Designing a minibinder against a Photorhabdus temperata fascin domain-containing protein

The binder covers a largely hydrophobic surface of a fascin domain-containing protein from Photorhabdus temperata, where both ends of the target chain lie beside several beta strands. Charged side chains border this patch.

Target sequence: MAFIIALQANNHLYWSLVSQGGVNYIQASESVISIRSKFKLKQLDTNTVELISDNGLYLSRISRVSGDYIEASKTCPDVYCKFTVEDVGVNKIALRADNKKYLSLSVQNGINYIKVDKVNVDANCHFKVFLP

Starting binder, 93 residues: QNFKDAKEIYLEIQGKPIILRPREENAMEKLEKILEKALRGEKEEARKELKELLRSGAFEIEGEYDEENEEFMENLLDPLAFIAAMFTGALNQ

Predicted starting complex, target first:
């Protein structure tokens, strides 16, 4: 069972698929909802979900030298594609990855990445949910 | 965005898309109340009320909708209730 959502980070930009250098990053980079900012949310159980981007690939935690990124990279979901959804307010959620850290807005060199880097929820982990 | 402000709900049930679009000013509010029942554990009553709401014409339904299939109706109710929980802060925390 699945449904389409958009997610807005606390910089007021929507998560979107952004392909750079052969890597399909998820960045909080669009001011309006477009096809690249729509994600299919697949519910696995009460609080566990997978997310699929416009390119048909699952969002996954991917470890790189500069940290753990969320990338649309998997054709077949594995443990790195499983996220726990937590309430952080009305119409706001946080997402917790397989390593028990939260997905967050993390700005590096002016680029609004979604990374997996927070042990405790803070404002950068708050994502507003929209039915686009 | 509040749940009752949504202009459509795009779902996928068993790989098949279903789109619900409100046709009445209060259709989403009626749906939200039904889903709150499901979230309180009143799933049989919520499923019946959901079927009645959709039969009433309160929503435009695009896709393969099989109201006579109880498993289909249960698979429709569950994601809708999860969506409603996200908008109300009622996910099991």

The binder's first strand pairs with target A2 and I4. Its third helix lies across target M1, F3 and neighboring side chains, while its opening loop meets target F130 and L131 and its tail reaches target D87. All structures and effects described here are computed, and none is confirmed by experiment. Each trial makes replacements in the binder and is compared with the running best, initially the starting design.

Trial 1. F3P with F87Y is predicted to be severely damaging. In the running best, binder F3 in the opening loop rests on target L131, while binder F87 in the third helix lies against target N91, V129, F130 and L131. The variant has no reliable placement on the target. Proline may distort the loop, or tyrosine's hydroxyl may fit poorly among nonpolar neighbors.

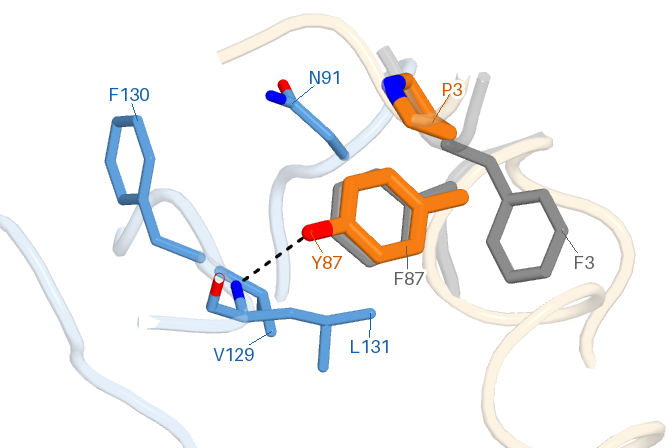
F87Y and F3P with target N91, V129, F130 and L131; in close-ups, old side chains are gray, new ones orange and target residues blue. In every panel, a dashed line is a polar contact in that particular model; only those that persist from model to model count as bonds in the text.

Trial 2. E12T is predicted to weaken binding greatly. Binder E12, on the first strand, packs against target A2 and K40 and forms a salt bridge with the lysine. Threonine keeps only the backbone hydrogen bond to A2, and binder Q1 loses its bond to the backbone of target L131. A short, neutral side chain apparently cannot substitute for the glutamate.

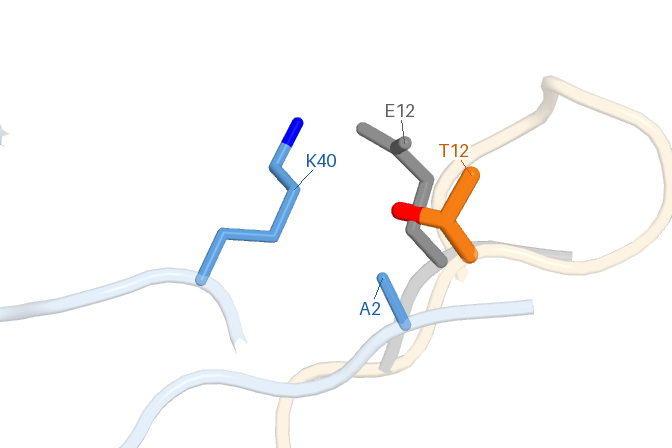
E12T with target A2 and K40.

Trial 3. L11Q with D78N underperforms in silico. Binder L11, on the first strand, only grazes target A2 and F3. Glutamine packs against that phenylalanine, but binder M86 ceases to. In the third helix, N78 retains the aspartate's faint contact with target Q43 but not with M1. A polar group may be unwelcome beside target F3, although neither replacement is tested alone.

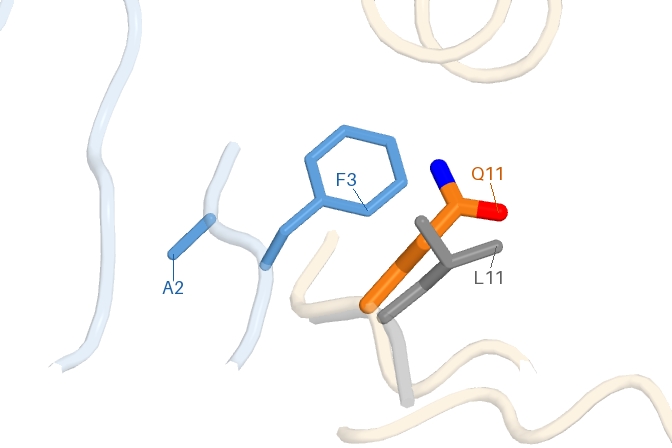
L11Q with target A2 and F3.

Trial 4. I18V with N75D is predicted to be advantageous. Binder position 18, on the second strand, has no lasting contact with the target in either form, and position 75 in the third helix rests on target M1 as asparagine or aspartate. The contacts do not explain the gain. Both replacements enter the running best.

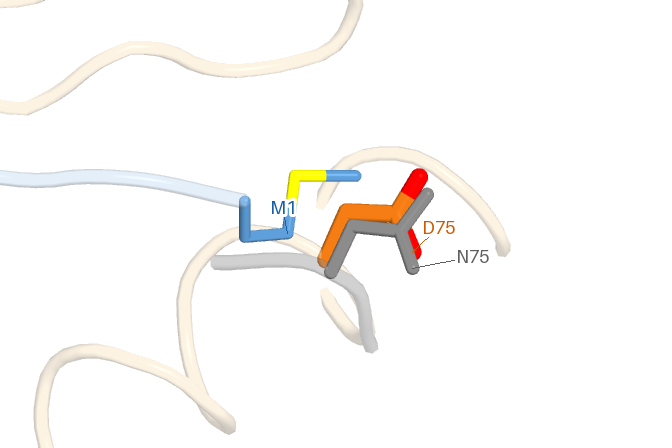
N75D with target M1.

Trial 5. E8Q with E12S underperforms by a wide margin in silico. Binder E8 is a loop residue that brushes target L131 and P132, whereas E12 supplies the salt bridge to target K40. The variant's position is too uncertain to assign new contacts. Serine cannot supply that charge pair, which by analogy with E12T is the likelier problem.

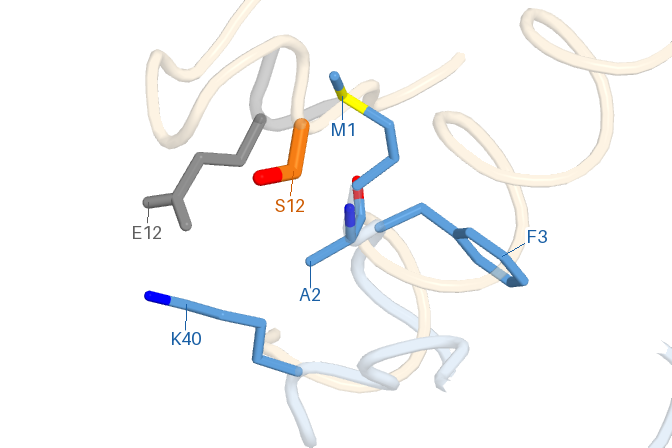
E12S, laid onto the earlier design's pose, with target M1, A2, F3 and K40.

Trial 6. I9P with Q14F is predicted to be very harmful. Binder I9 on the first strand lies lightly against target L131, and Q14 in the following loop skims target M1. No dependable binding arrangement emerges for the variant. Proline lacks a backbone NH and may disrupt the strand that pairs with the target, though the phenylalanine could also contribute.

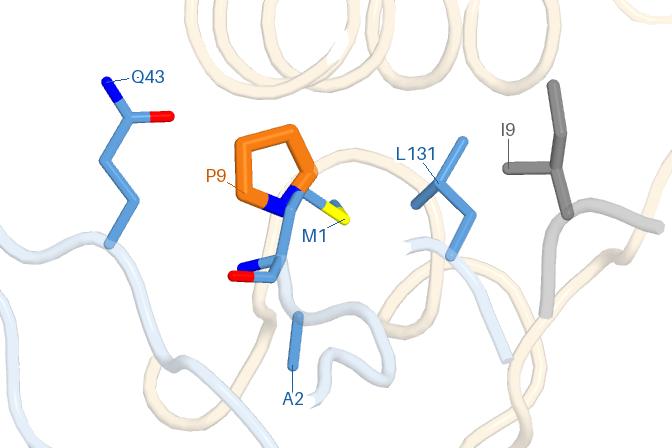
I9P, laid onto the earlier design's pose, with target M1, A2, Q43 and L131.

Trial 7. L11D is predicted to weaken binding sharply. Although the leucine makes only glancing contact with target A2 and F3, changing it alone leaves the binder without a credible placement. It may support the binder's own fold, or the nonpolar surroundings may disfavor a charge. Little contact evidently does not mean little importance.

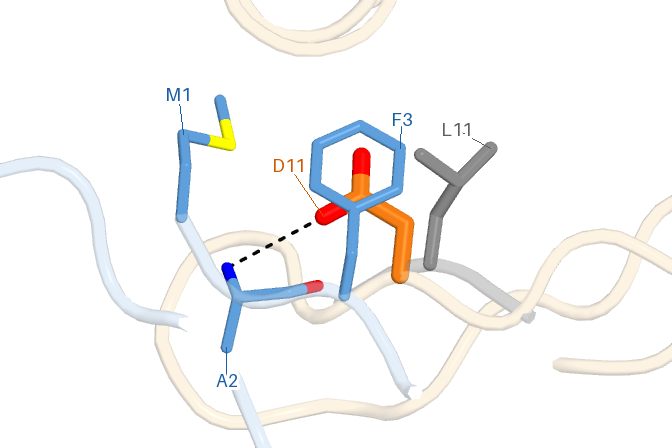
L11D with target M1, A2 and F3.

Trial 8. For Q1R with G89Y, the prediction is a heavily damaging effect. At the binder's first position, arginine preserves glutamine's contacts with target N91 and F130 but loses the hydrogen bond to the L131 backbone. In the binder's tail, tyrosine packs on target D87, V88 and G89, where glycine made scant contact, and binder L11 gains packing on target F3. However, binder F87 loses its backbone bond to target N91 and its packing on F130, and binder N92 releases target D87. The added bulk may displace the end of the helix.

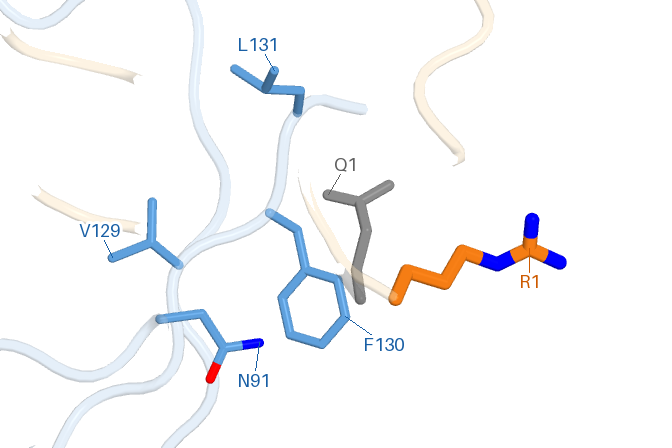
Q1R with target N91, V129, F130 and L131.

Trial 9. F3W strongly underperforms in silico. Tryptophan rests on target L131 just as phenylalanine does, but the loop's other contacts change. Binder N2 gains a hydrogen bond to the target V129 backbone and packing on F130, while binder Q1 loses its hold on target N91, F130 and L131. The larger ring seems to shift the loop into a poorer arrangement.

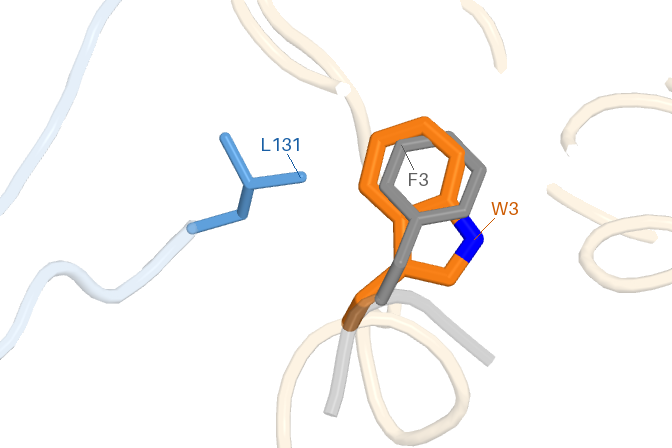
F3W with target L131.

Trial 10. N2R with Y10E is predicted to be tolerated, with essentially no change. Binder position 2 makes no persistent target contact before or after. On the first strand, E10 keeps tyrosine's backbone hydrogen bond and packing with target I4, suggesting that an aromatic ring is unnecessary here. Neither replacement is carried forward.

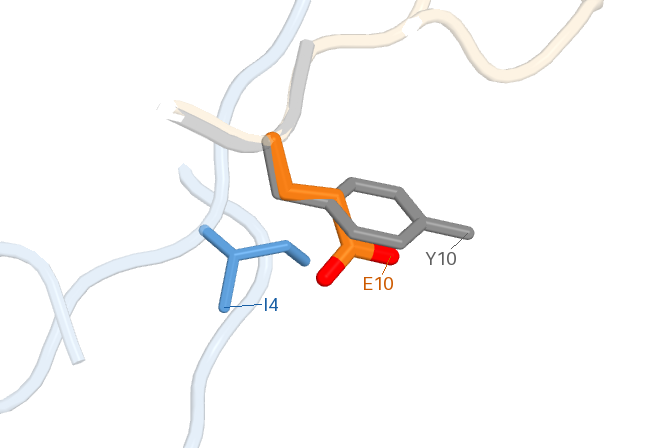
Y10E with target I4.

Trial 11. Y10L with M86D is predicted to be highly damaging. Binder Y10 pairs with target I4, and M86 in the third helix sits among target F3, I93 and V129. The variant cannot be placed with confidence. Since position 10 accepts glutamate, the more plausible cause is an aspartate introduced into the methionine's hydrophobic site.

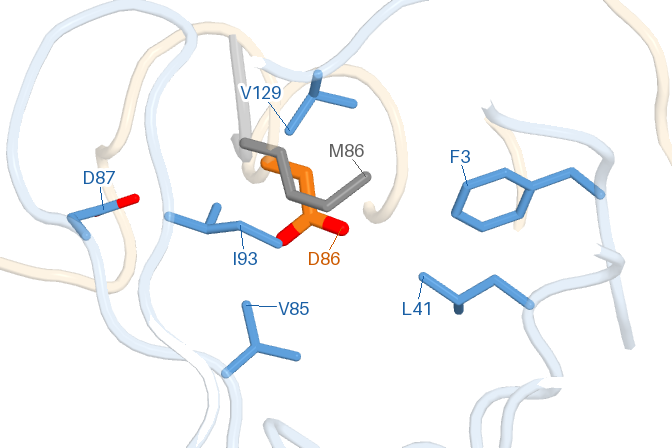
M86D, laid onto the earlier design's pose, with target F3, L41, V85, D87, I93 and V129.

Trial 12. E12Q is predicted to weaken binding substantially. Glutamine keeps the backbone bond and packing with target A2, but offers target K40 a hydrogen bond in place of a salt bridge. Binder Q1 again loses its bond to target L131. Because glutamine nearly matches glutamate in shape, the result points to the negative charge as the feature that matters.

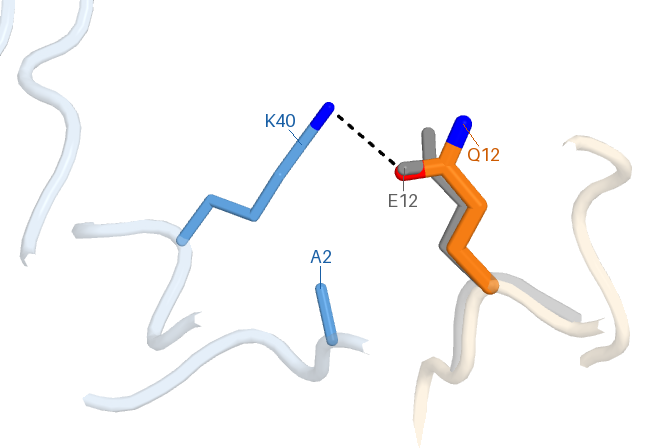
E12Q with target A2 and K40.

Trial 13. Q14N with G89L falls far behind the running best, underperforming in silico. Both sites are in binder loops with little target contact, Q14 near M1 and the glycine near target D87 and G89. The variant has no trustworthy pose to inspect. Together with G89Y, it suggests that the tail needs glycine's small size or flexibility, but both replacements come with a second change.

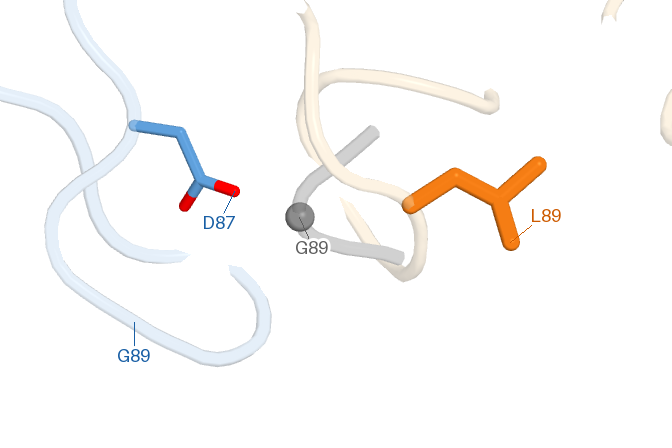
G89L with target D87 and G89.

Trial 14. E8D with I83L is predicted to be very harmful. Binder D8 still skims target L131 and P132, and L83 in the third helix keeps isoleucine's packing on target F3 and L131. Elsewhere, binder L11 gains contact with target F3, E12 stops packing on target A2, and N92 loses its backbone bond to target D87. These modest shifts do not readily explain so large a decline.

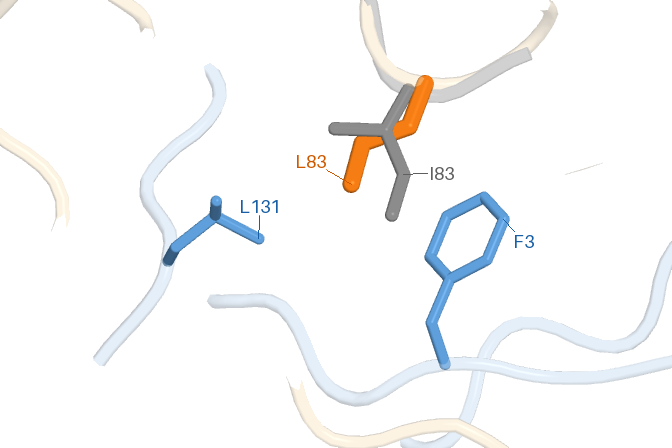
I83L with target F3 and L131.

Trial 15. E8Q with Y10I outperforms the running best in silico. Binder Q8 forms a hydrogen bond to the backbone of target P132, which glutamate only brushed. I10 keeps the pairing and packing with target I4, while binder E12 loses packing on target K40 but retains the salt bridge. The new bond may help, as may isoleucine's preference for strands, but their shares are unknown. Both replacements are carried forward.

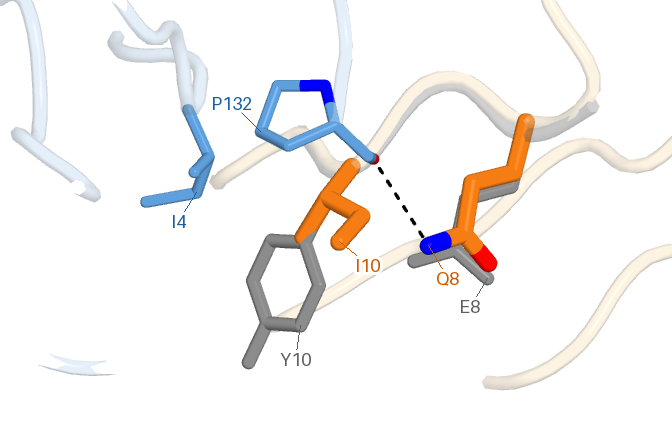
Y10I and E8Q with target I4 and P132.

Trial 16. F3K with L11F is predicted to be severely damaging. Lysine replaces the binder ring that rests on target L131, and phenylalanine enlarges the strand residue beside target A2 and F3. No convincing complex results. Lost hydrophobic packing in the loop or crowding at the strand could each account for this.

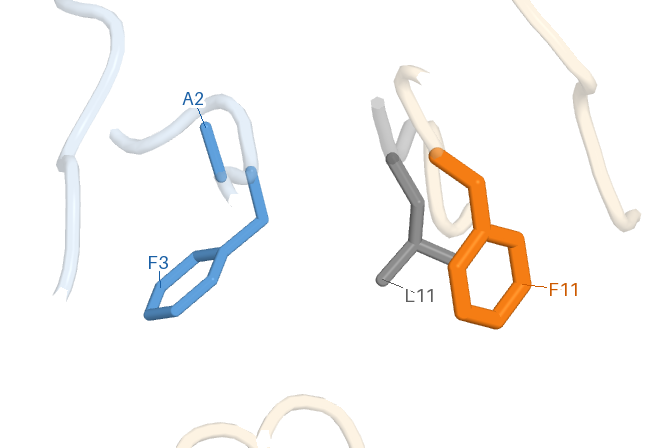
L11F, laid onto the earlier design's pose, with target A2 and F3.

Trial 17. P79V is predicted to strengthen binding. In the third helix, proline packs on target M1, whereas valine reaches both M1 and target F3. Binder Q1 gives up packing on target L131, and binder F82 on target L41. The gain probably comes from better coverage of the phenylalanine, or from restoring a backbone NH to the helix. V79 joins the running best.

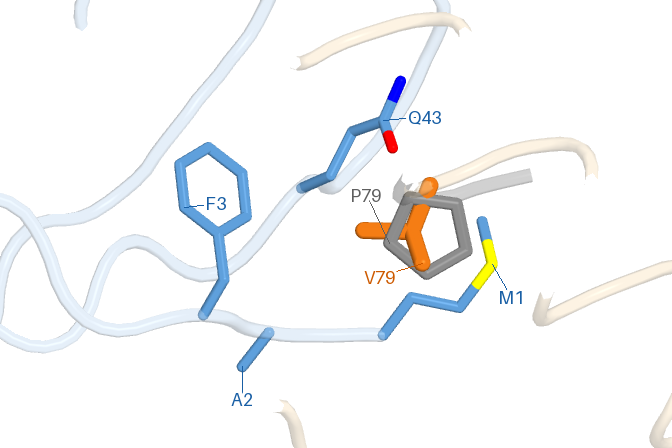
P79V with target M1, A2, F3 and Q43.

Trial 18. M86E is predicted to be extremely harmful. Glutamate still packs on target I93 and V129, but loses methionine's contact with target F3 and brings a negative charge close to target D87. Binder Q1 and F87 lose hydrogen bonds to target L131 and N91 respectively, and binder F82 leaves target V49. Repulsion and the cost of burying a carboxylate are likely causes, consistent with M86D.

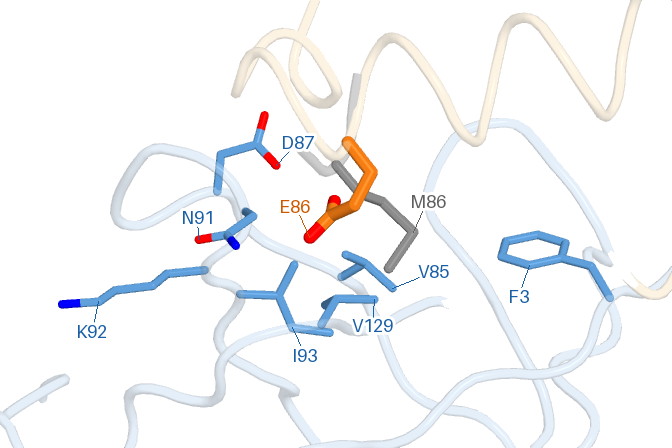
M86E with target F3, V85, D87, N91, K92, I93 and V129.

Trial 19. I10V with A90L is predicted to be harmless, leaving performance about level. Binder V10 keeps the pairing and packing with target I4. In the tail, L90 only grazes target D87, to which alanine made a backbone hydrogen bond, while binder M86 gains packing on target I5. These small changes may offset each other, and neither replacement is kept.

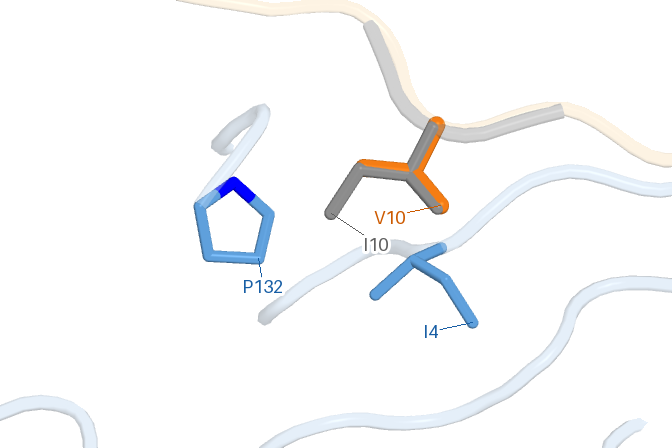
I10V with target I4 and P132.

The best design overall is that of trial 17, carrying E8Q, Y10I, I18V, N75D and P79V. It far outperforms the starting design in silico, and its interface is predicted with confidence.

Final sequence: QNFKDAKQIILEIQGKPVILRPREENAMEKLEKILEKALRGEKEEARKELKELLRSGAFEIEGEYDEENEEFMEDLLDVLAFIAAMFTGALNQ

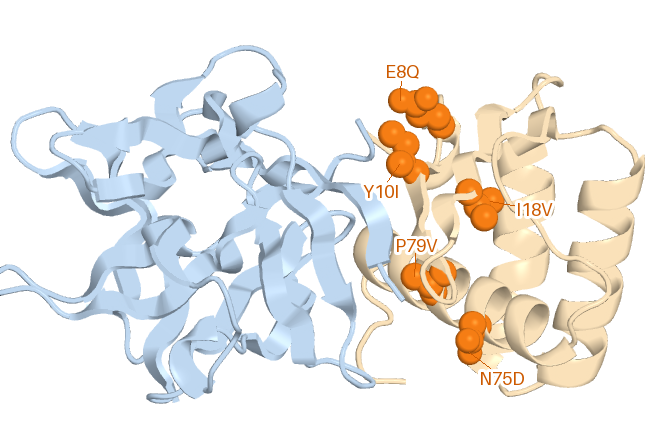
The final complex, with the target pale blue, the binder pale orange and side chains that differ from the start as orange spheres.

Against this target, the predictions favor a paired strand beside a hydrophobic helix face. On the strand, binder position 12 favors glutamate opposite target K40, and position 11 favors leucine. Position 10 pairs with target I4 and accepts varied side chains, while the neighboring loop's Q8 can hydrogen bond to target P132. On the helix, binder V79, F82, I83, M86 and F87 cover the nonpolar patch formed by target M1, F3, V49, I93, V129 and L131. At the edges, the predictions favor keeping binder Q1 and F3 against the target's C-terminal segment, and glycine at binder position 89 near target D87.

They disfavor a neutral residue at binder position 12, an acid at 11 or 86, and tryptophan at 3. On the less certain evidence of paired replacements, proline in the opening loop or first strand, bulk at 89 and leucine at 83 are also best avoided.